# Nanobody edits against a Bacillota amino acid-binding protein: worked questions

The target is an amino acid-binding protein from Bacillota, and the binder is a nanobody; both chains are numbered sequentially.

Target sequence: MLKQLSVLIENKKGSLAEVTSMLKDKDINIRAIAAFDTPDYGILRLIVDVPERAKDALEECGYGVVLTDVIAVELEDEKGALNGILTVLEEEDLQIEYIYSFVIRNHASPLMILKVNDLDQAISILGDNKIKVANRNDIHK

Starting nanobody, the first parent sequence: QVQLVESGGGLVQVGGSLRLSCVVSGSVLFILDEGWYRQAPGKRREMVADIELYGSLKYAGSVKGRFTISRDNAKKTSYLQMNNVKPEDTGVYYCRLVGRKSYWGQGTQVTVSS

Modelled complex:
Amino acid sequence: MLKQLSVLIENKKGSLAEVTSMLKDKDINIRAIAAFDTPDYGILRLIVDVPERAKDALEECGYGVVLTDVIAVELEDEKGALNGILTVLEEEDLQIEYIYSFVIRNHASPLMILKVNDLDQAISILGDNKIKVANRNDIHK
Amino acid sequence: QVQLVESGGGLVQVGGSLRLSCVVSGSVLFILDEGWYRQAPGKRREMVADIELYGSLKYAGSVKGRFTISRDNAKKTSYLQMNNVKPEDTGVYYCRLVGRKSYWGQGTQVTVSS
């Protein structure tokens, strides 16, 4: 189980660079990033090595920050691997709210970040189907 | 300006119930999160219950099954229903709303007596 940062950013020039610069200046390593946009605002979602410290740093600069529990799932390098995971979760009473993926250095397989409505149920379903859930140490090493 | 006002705190006996309310006034265009936090004397403020962006509910393990968060959008009010309270539930309860920045209420004291 991982902590994800969510930050509301205004739709104006430099907003993404401002947030990422603050994290860089605090020596906080960004492992994954996803942006959800509208014409008026964006939601920046981040996986960082020190999520509590990142939250504090951004709040000191005036940002509202949410820490969200998400799971990282290992994605096998086979045709249909992503669809297989999604199908397993859909067959249960589980809502996937959003998904994004990334590759980390020295890891054999891509990772997929999932936000679901019930994390404990999701972990149980994935375990029953022998789908590996990466832990915090797997991602930040 | 955005203001959050908690009410409903007070003295409650162990095993009893209490309902907290948080009324939001002002204009908030973008809400990422809203919820309830508490702080016991000498301890850090901790999350108690949360309504996430897409409506999923999150609870601290110490209150699962006993506390329920809900929202009445028409009244711009969130509620924390506290059932089967324990001495460790004593503290100041704050509502929080996260948008472009974090907004906090002034807090309402809950004291659980034996």
């Amino acid at each position: 189980m991982l902590k994800q940062l969510s930050v509301l950013i205004e739709n104006k020039k430099g907003s993404l660079a401002e947030v990422t610069s603050m994290l860089k200046d605090k020596d906080i390593n960004i492992r994954a990033i996803a942006a959800f946009d509208t014409p008026d605002y964006g939601i920046l979602r981040l996986i960082v090595d020190v999520p509590e410290r990142a939250k504090d740093a951004l709040e000191e600069c005036g940002y509202g920050v949410v820490l969200t529990d998400v799971i990282a799932v290992e994605l096998e390098d086979e045709k249909g691997a992503l669809n297989g995971i999604l199908t397993v979760l859909e067959e249960e009473d589980l809502q996937i709210e959003y998904i994004y993926s990334f590759v980390i250095r020295n890891h054999a397989s891509p990772l997929m970040i999932l936000k679901v409505n019930d994390l404990d149920q999701a972990i149980s379903i994935l375990g029953d189907n022998k789908i590996k859930v990466a832990n915090r140490n797997d991602i930040h090493k | 300006q955005v203001q959050l006002v908690e009410s409903g705190g007070g003295l409650v006996q162990v095993g009893g119930s209490l309902r907290l309310s948080c009324v939001v006034s002002g204009s908030v265009l973008f809400i990422l999160d809203e919820g309830w936090y508490r702080q016991a004397p000498g301890k850090r403020r901790e999350m108690v219950a949360d309504i996430e962006l897409y409506g999923s509910l999150k609870y601290a393990g110490s209150v699962k099954g006993r506390f329920t968060i809900s929202r009445d959008n028409a009244k711009k009010t969130s509620y924390l229903q506290m059932n089967n309270v324990k001495p460790e539930d004593t503290g100041v309860y704050y509502c929080r709303l996260v948008g472009r920045k974090s907004y906090w209420g002034q807090g309402t004291q809950v004291t659980v007596s034996s």

Structures and binding effects alike are computed from models, not measured, and no experiment has tested them.

## L32Y with S102R

Q: Determine whether predicted binding rises after L32Y and S102R are made together in the parent sequence.

A: No, it is predicted to fall, and by a lot. The parent sequence stays. L32, in the binder's CDR1, sits against target V7, L8, I43 and V66, while S102 in CDR3 makes only slight contact with E59, G64 and V65. The mutant has no reliable modelled placement, so its new contacts can't be read. Perhaps tyrosine's larger, partly polar side chain suits the greasy patch around L32 poorly, but the pair doesn't show which edit does the harm.

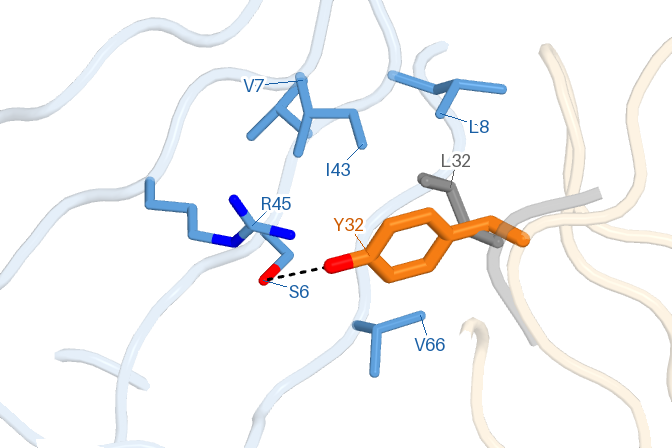
The L32Y edit near target residues V7, L8, I43 and V66, with the old side chain in gray, the new one in orange and the target in blue. Dashes in these pictures mark polar contacts in a single prediction; the text goes by what most predictions agree on, which may be fewer bonds.

## L32Y with V98H

Q: I'm planning to introduce L32Y and V98H. What happens to predicted binding?

A: Binding is predicted to decrease sharply, and the parent sequence is kept. Besides L32's contacts, this mutant alters V98 in CDR3, which rests on target G64 and V66. The model again gives no trustworthy pose. Both edits bring polar groups to side chains that touch mostly nonpolar surface, a likely reason for the drop, though their shares can't be separated.

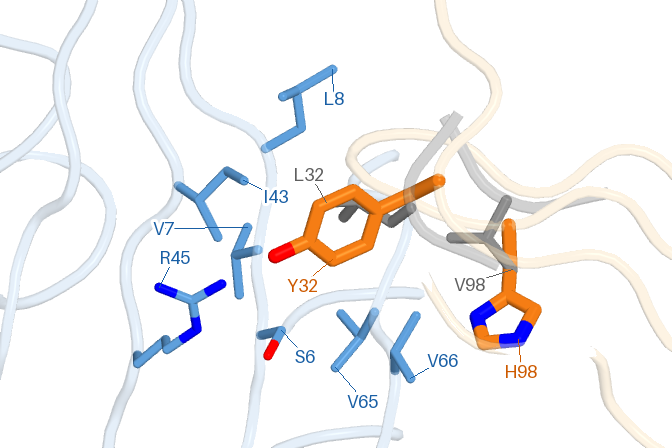
The L32Y and V98H edits, laid onto the earlier design's pose, near target residues L8, I43, V65 and V66.

## D33V with R96L

Q: Tell me whether D33V and R96L affect how the binder is predicted to bind the target.

A: They don't appear to: predicted binding is about the same, and the parent sequence stays. In CDR1, D33 touches target V66, and V33 still does. In CDR3, R96 has a salt bridge with E59 and a side-chain H-bond to the backbone of V65, with K55's like charge nearby. L96 keeps no steady contact. Those losses might be expected to lower predicted binding, so the contacts alone don't explain the flat result.

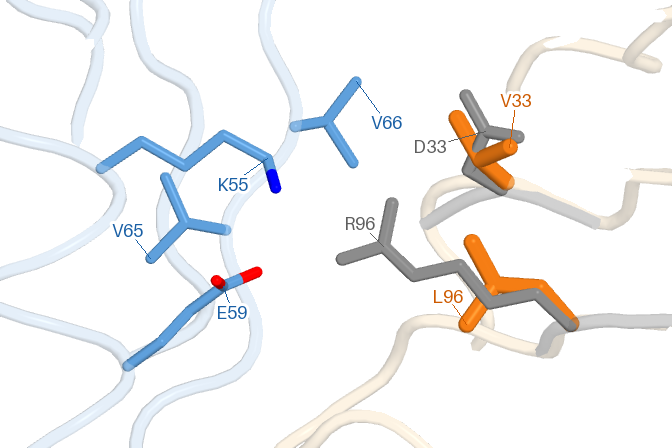
The D33V and R96L edits near target residues K55, E59, V65 and V66.

## L32T with S56N

Q: Do L32T and S56N strengthen or weaken the predicted complex with the target?

A: They are predicted to weaken it, plainly, so the parent sequence remains. L32 again loses its leucine, and S56, in CDR2, gives up the serine that H-bonds to target E97. The mutant's pose is too uncertain to show what replaces either contact. Threonine is smaller and more polar than leucine, which may leave the nonpolar patch less well covered, but S56N could also contribute.

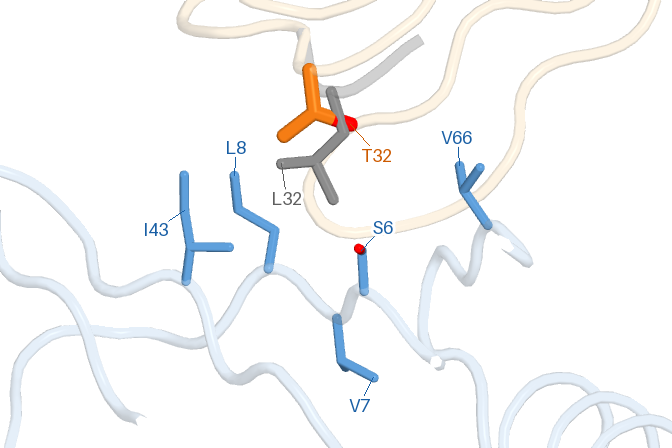
The L32T edit near target residues V7, L8, I43 and V66.

## D33N

Q: Determine whether predicted binding rises after D33N.

A: No, it is predicted to stay flat, and the parent sequence is unchanged. D33 lies against target V66, and N33 does the same. Asparagine is close to aspartate in size but has no charge. Since V66 offers a nonpolar side chain, the lost charge probably matters little here.

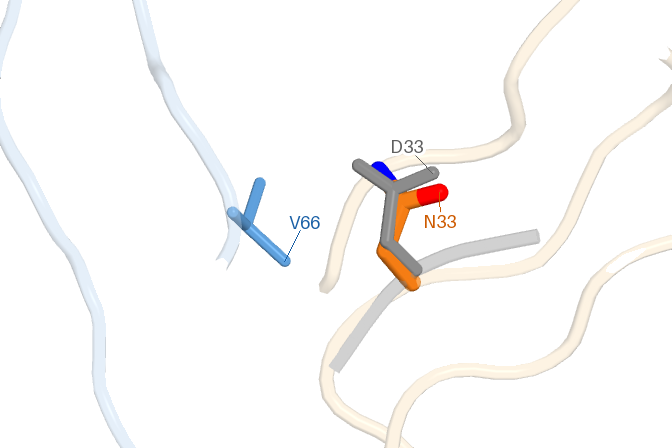
The D33N edit near target residue V66.

## E52P with K58R

Q: I'm planning to introduce E52P and K58R. What happens to predicted binding?

A: Binding is predicted to decrease by a large margin, and the parent sequence stays. Both positions are in CDR2. E52 forms a salt bridge with target K115 despite the like charge of E97 nearby; K58 pairs with D69 and sits close to the like-charged K3. The modelled pose of the mutant isn't dependable. K58R keeps the positive charge, whereas proline can't replace E52's negative one, so E52P is the likelier culprit, though the pair doesn't prove it.

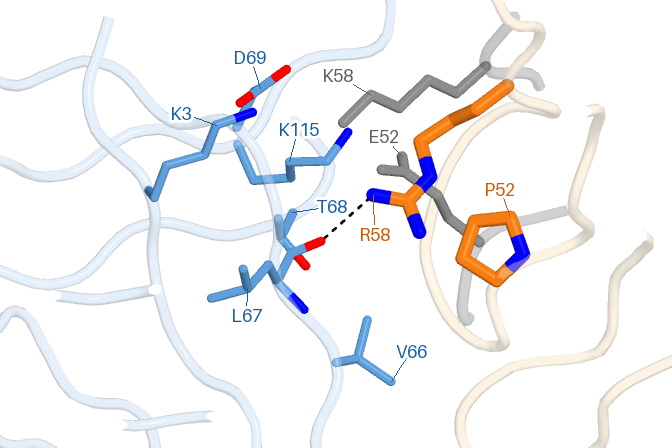
The E52P and K58R edits near target residues K3, D69 and K115.

## L32Y with D33M

Q: Tell me whether L32Y and D33M affect how the binder is predicted to bind the target.

A: They seem to: predicted binding weakens greatly, and the parent sequence is retained. These CDR1 neighbors share a contact with target V66, and L32 also reaches V7, L8 and I43. No firm pose emerges for the mutant. Tyrosine's bulk and polar group may again disturb the nonpolar patch, but D33M can't be cleared of blame.

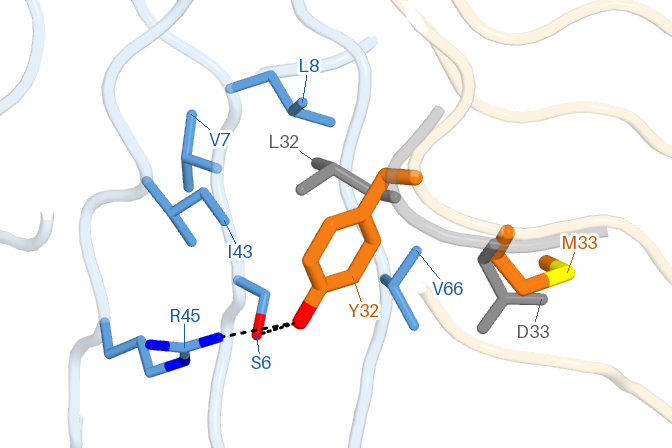
The L32Y and D33M edits near target residues V7, L8, I43 and V66.

## R100F

Q: Does R100F strengthen or weaken the predicted complex with the target?

A: It is predicted to strengthen it, plainly, and F100 joins the parent sequence. In CDR3, R100 has a salt bridge with target E10. F100 gives that up but lies against L8, I9, E10 and Y41, while the backbone-to-backbone H-bond with G64 remains. The likely gain is an aromatic, nonpolar side chain covering more of a largely nonpolar surface.

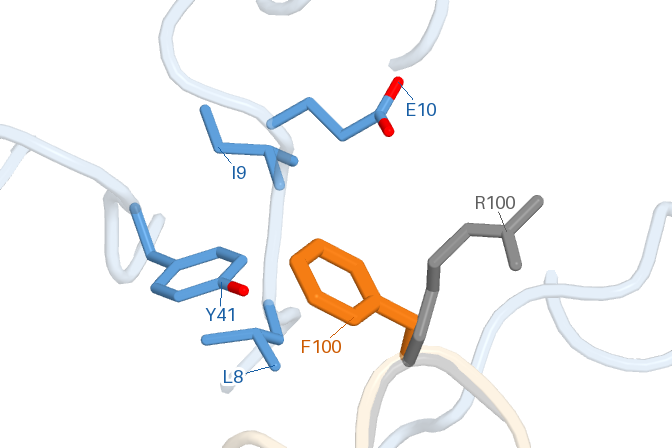
The R100F edit near target residues L8, I9, E10 and Y41.

## F30W

Q: Determine whether predicted binding rises after F30W.

A: No, it is predicted to stay level, so the parent sequence keeps F30. This CDR1 phenylalanine touches target L8 and I43; W30 rests on D40 and Y41 instead. One set of contacts replaces another, which may be why the larger aromatic ring brings no predicted gain.

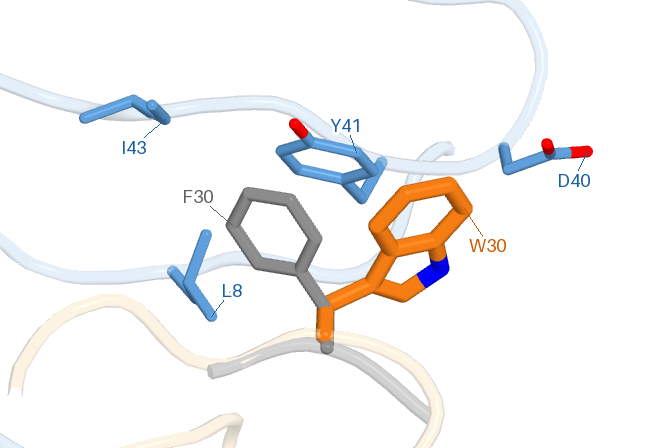
The F30W edit near target residues L8, D40, Y41 and I43.

## E52V with Y54I

Q: I'm planning to introduce E52V and Y54I. What happens to predicted binding?

A: Binding is predicted to decrease heavily, and the parent sequence stands. In CDR2, E52 has its salt bridge with target K115, and Y54 lies against E97 and Y98. The model offers no dependable pose for the mutant. Valine can't form a salt bridge and isoleucine has no aromatic ring, so either loss could plausibly contribute.

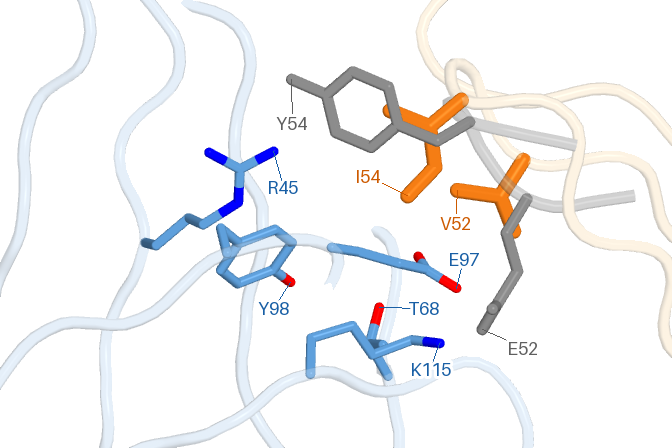
The E52V and Y54I edits near target residues E97, Y98 and K115.

## F30W with L53E

Q: Tell me whether F30W and L53E affect how the binder is predicted to bind the target.

A: They seem to: predicted binding plainly improves, and both edits enter the parent sequence. W30 now touches target L8, Y41 and I43. In CDR2, L53 has only slight contact with I43 and R45, while E53 forms a salt bridge with R45. That opposite-charge pairing is a likely source of the gain, particularly as F30W alone is flat, but L53E isn't tested by itself. Some other contacts disappear, including R96's H-bond to the backbone of V65.

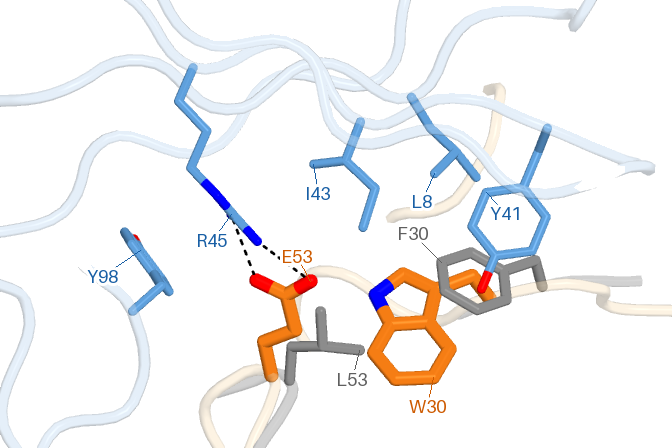
The F30W and L53E edits near target residues L8, Y41, I43 and R45.

## L29P with D33R

Q: Do L29P and D33R strengthen or weaken the predicted complex with the target?

A: They are predicted to strengthen it, plainly, and both are carried forward. In CDR1, L29 touches target Y41, and P29 still does. R33 keeps D33's contact with V66 and adds side-chain H-bonds to T68 and to the backbone of L67. Those new H-bonds are the clearest visible reason for the gain, though the pair leaves some credit open for L29P.

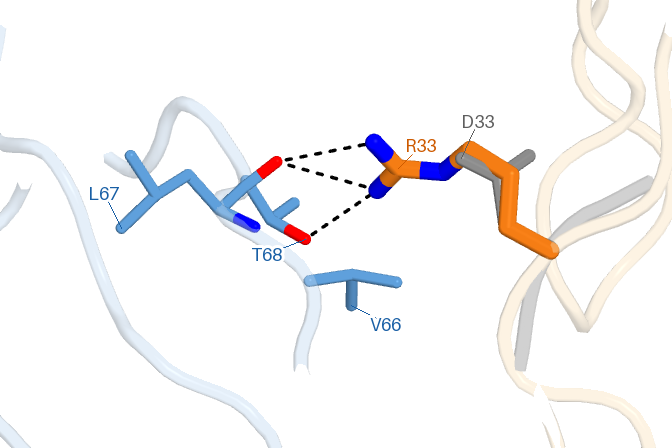
The D33R edit near target residues V66, L67 and T68.

## P29V with Y54G

Q: Determine whether predicted binding rises after P29V and Y54G.

A: No, it is predicted to fall, plainly, and the parent sequence stays. V29 keeps the CDR1 contact with target Y41. In CDR2, however, Y54 lies against E97 and Y98, while G54 makes only a faint contact with E97. Glycine has no side chain to fill that space, which probably accounts for much of the loss, although P29V isn't separated out.

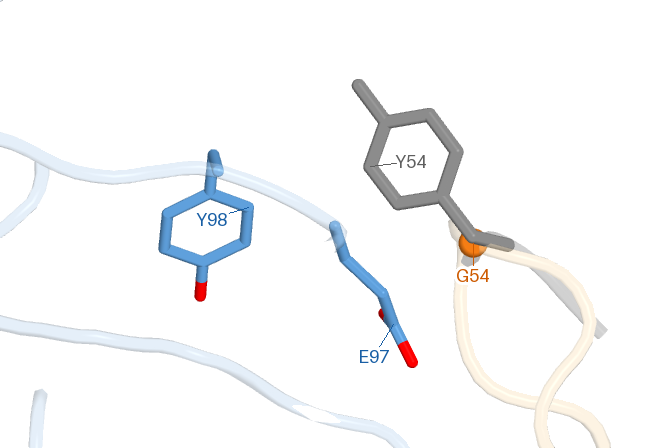
The Y54G edit near target residues E97 and Y98.

## W30Y

Q: I'm planning to introduce W30Y. What happens to predicted binding?

A: Binding is predicted to stay put, and W30 remains in the parent sequence. Y30 touches the same target residues from CDR1: L8, Y41 and I43. Both side chains are aromatic, so the smaller one apparently serves about as well.

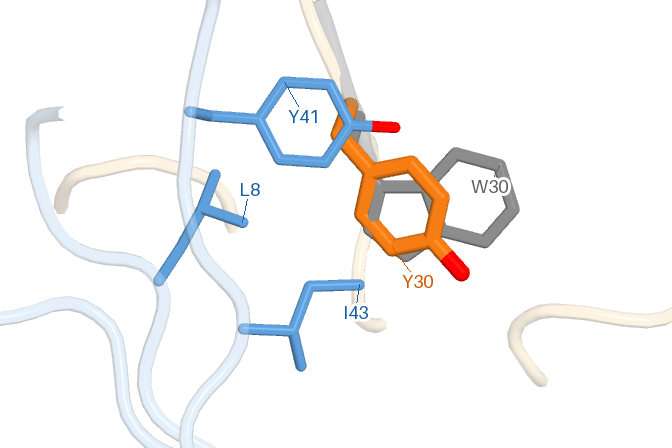
The W30Y edit near target residues L8, Y41 and I43.

## S56D with G99D

Q: Tell me whether S56D and G99D affect how the binder is predicted to bind the target.

A: They don't appear to: predicted binding is about the same, and the parent sequence is kept. In CDR2, S56 H-bonds to target E97. D56 swaps that for a salt bridge with K115 and contact with N117, but places a like charge near E97. Attraction and repulsion may roughly cancel. In CDR3, position 99 has only slight contact with L8 and G64 before and after.

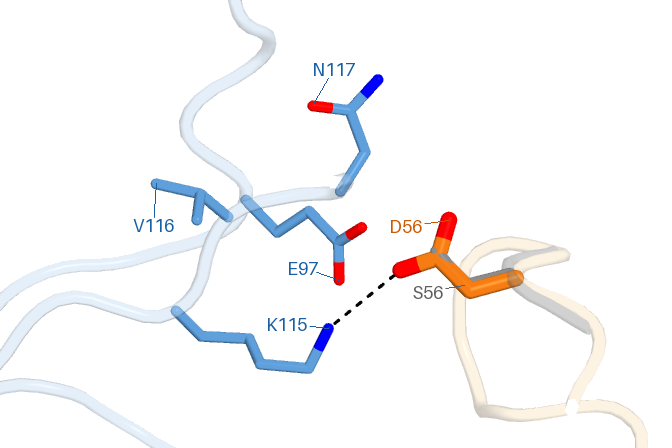
The S56D edit near target residues E97, K115 and N117.

## R33T

Q: Does R33T strengthen or weaken the predicted complex with the target?

A: It is predicted to weaken it greatly, so R33 stays in the parent sequence. T33 still touches target V66 from CDR1, but R33's H-bonds to T68 and to the backbone of L67 are gone. Threonine is shorter, which may put those partners out of reach. Contacts regained elsewhere, including K58's salt bridge with D69, evidently don't make up for it in the prediction.

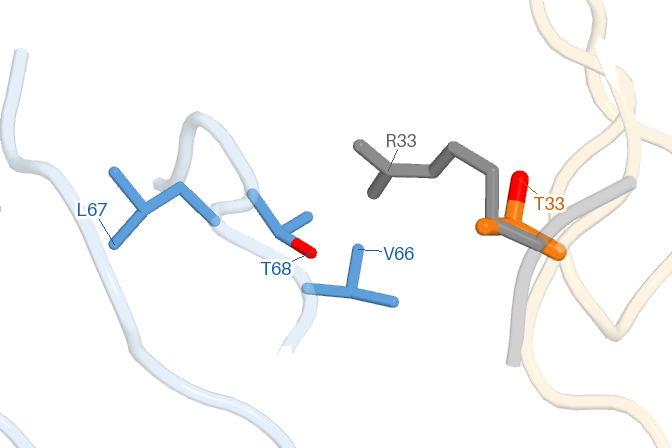
The R33T edit near target residues V66, L67 and T68.

## V98M with F100M

Q: Determine whether predicted binding rises after V98M and F100M.

A: No, it is predicted to fall a long way, and the parent sequence stays. In CDR3, V98 touches target G64, V65 and V66, while M98 keeps only V66. F100 touches L8, I9, E10 and Y41; M100 loses Y41 but retains the backbone H-bond with G64. Less contact, and no aromatic ring at position 100, may explain the drop, with the two edits' shares unknown.

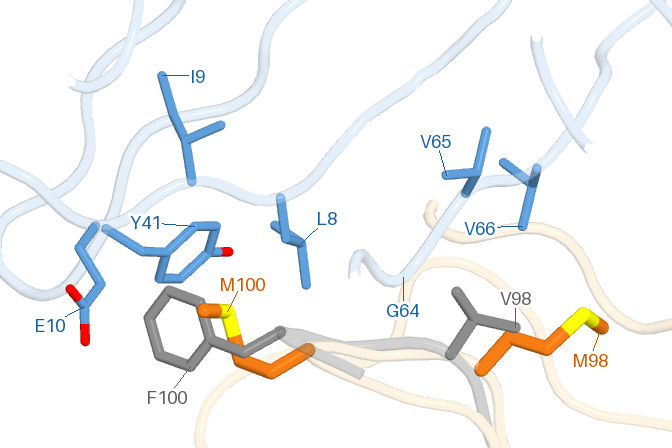
The V98M and F100M edits near target residues Y41, G64, V65 and V66.

## R96K

Q: I'm planning to introduce R96K. What happens to predicted binding?

A: Binding is predicted to stay put, and the parent sequence keeps R96. This CDR3 arginine has a salt bridge with target E59 and a like charge, K55, nearby. K96 has only slight contact with E59. The positive charge remains, yet the salt bridge doesn't, so this pairing probably adds little to predicted binding.

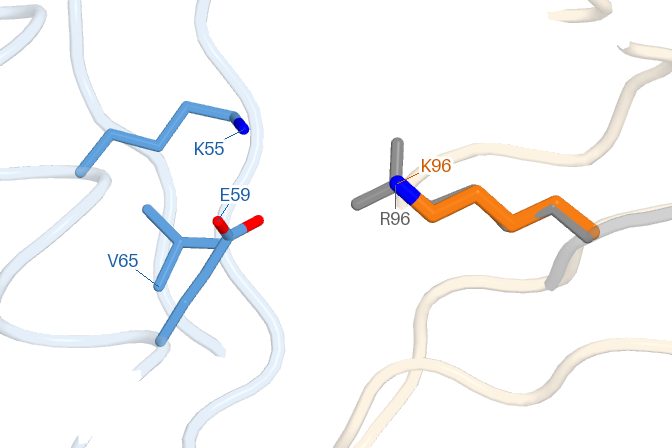
The R96K edit near target residues K55, E59 and V65.

## The final design

The best design overall is the parent sequence as it now stands, carrying L29P, F30W, D33R, L53E and R100F. Its predicted binding is far better than the starting nanobody's, and its modelled interface is confident.

Final nanobody: QVQLVESGGGLVQVGGSLRLSCVVSGSVPWILREGWYRQAPGKRREMVADIEEYGSLKYAGSVKGRFTISRDNAKKTSYLQMNNVKPEDTGVYYCRLVGFKSYWGQGTQVTVSS

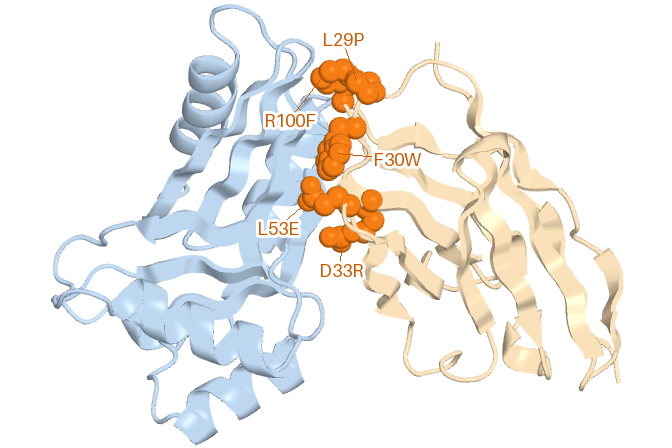
The whole final complex, with the target in pale blue, the binder in pale orange and the side chains that differ from the start as orange spheres.

## What this target wants from a binder

The predictions favor a nonpolar center with well-matched polar contacts around it. In CDR1, keep leucine at position 32, against target V7, L8 and V66; every mutant with tyrosine or threonine there is predicted to be worse, though always alongside another edit. Position 30 suits an aromatic side chain, with little to choose between those tried. Position 33 favors arginine, which can H-bond around L67 and T68; going back to a short side chain there is predicted to be costly.

In CDR2, an acid at position 53 can pair with R45, and E52 with K115. Keep Y54 against E97 and Y98. The evidence for all three comes from paired edits, so it is suggestive only. In CDR3, position 100 favors phenylalanine over arginine, and V98 looks worth keeping as a compact nonpolar contact, again on paired evidence.

Avoid polar replacements in the nonpolar center, and avoid stripping away side chains that fill space or pair with a charge. Not every visible contact matters equally, though: the salt bridge from R96 to E59 can be lost with little predicted change.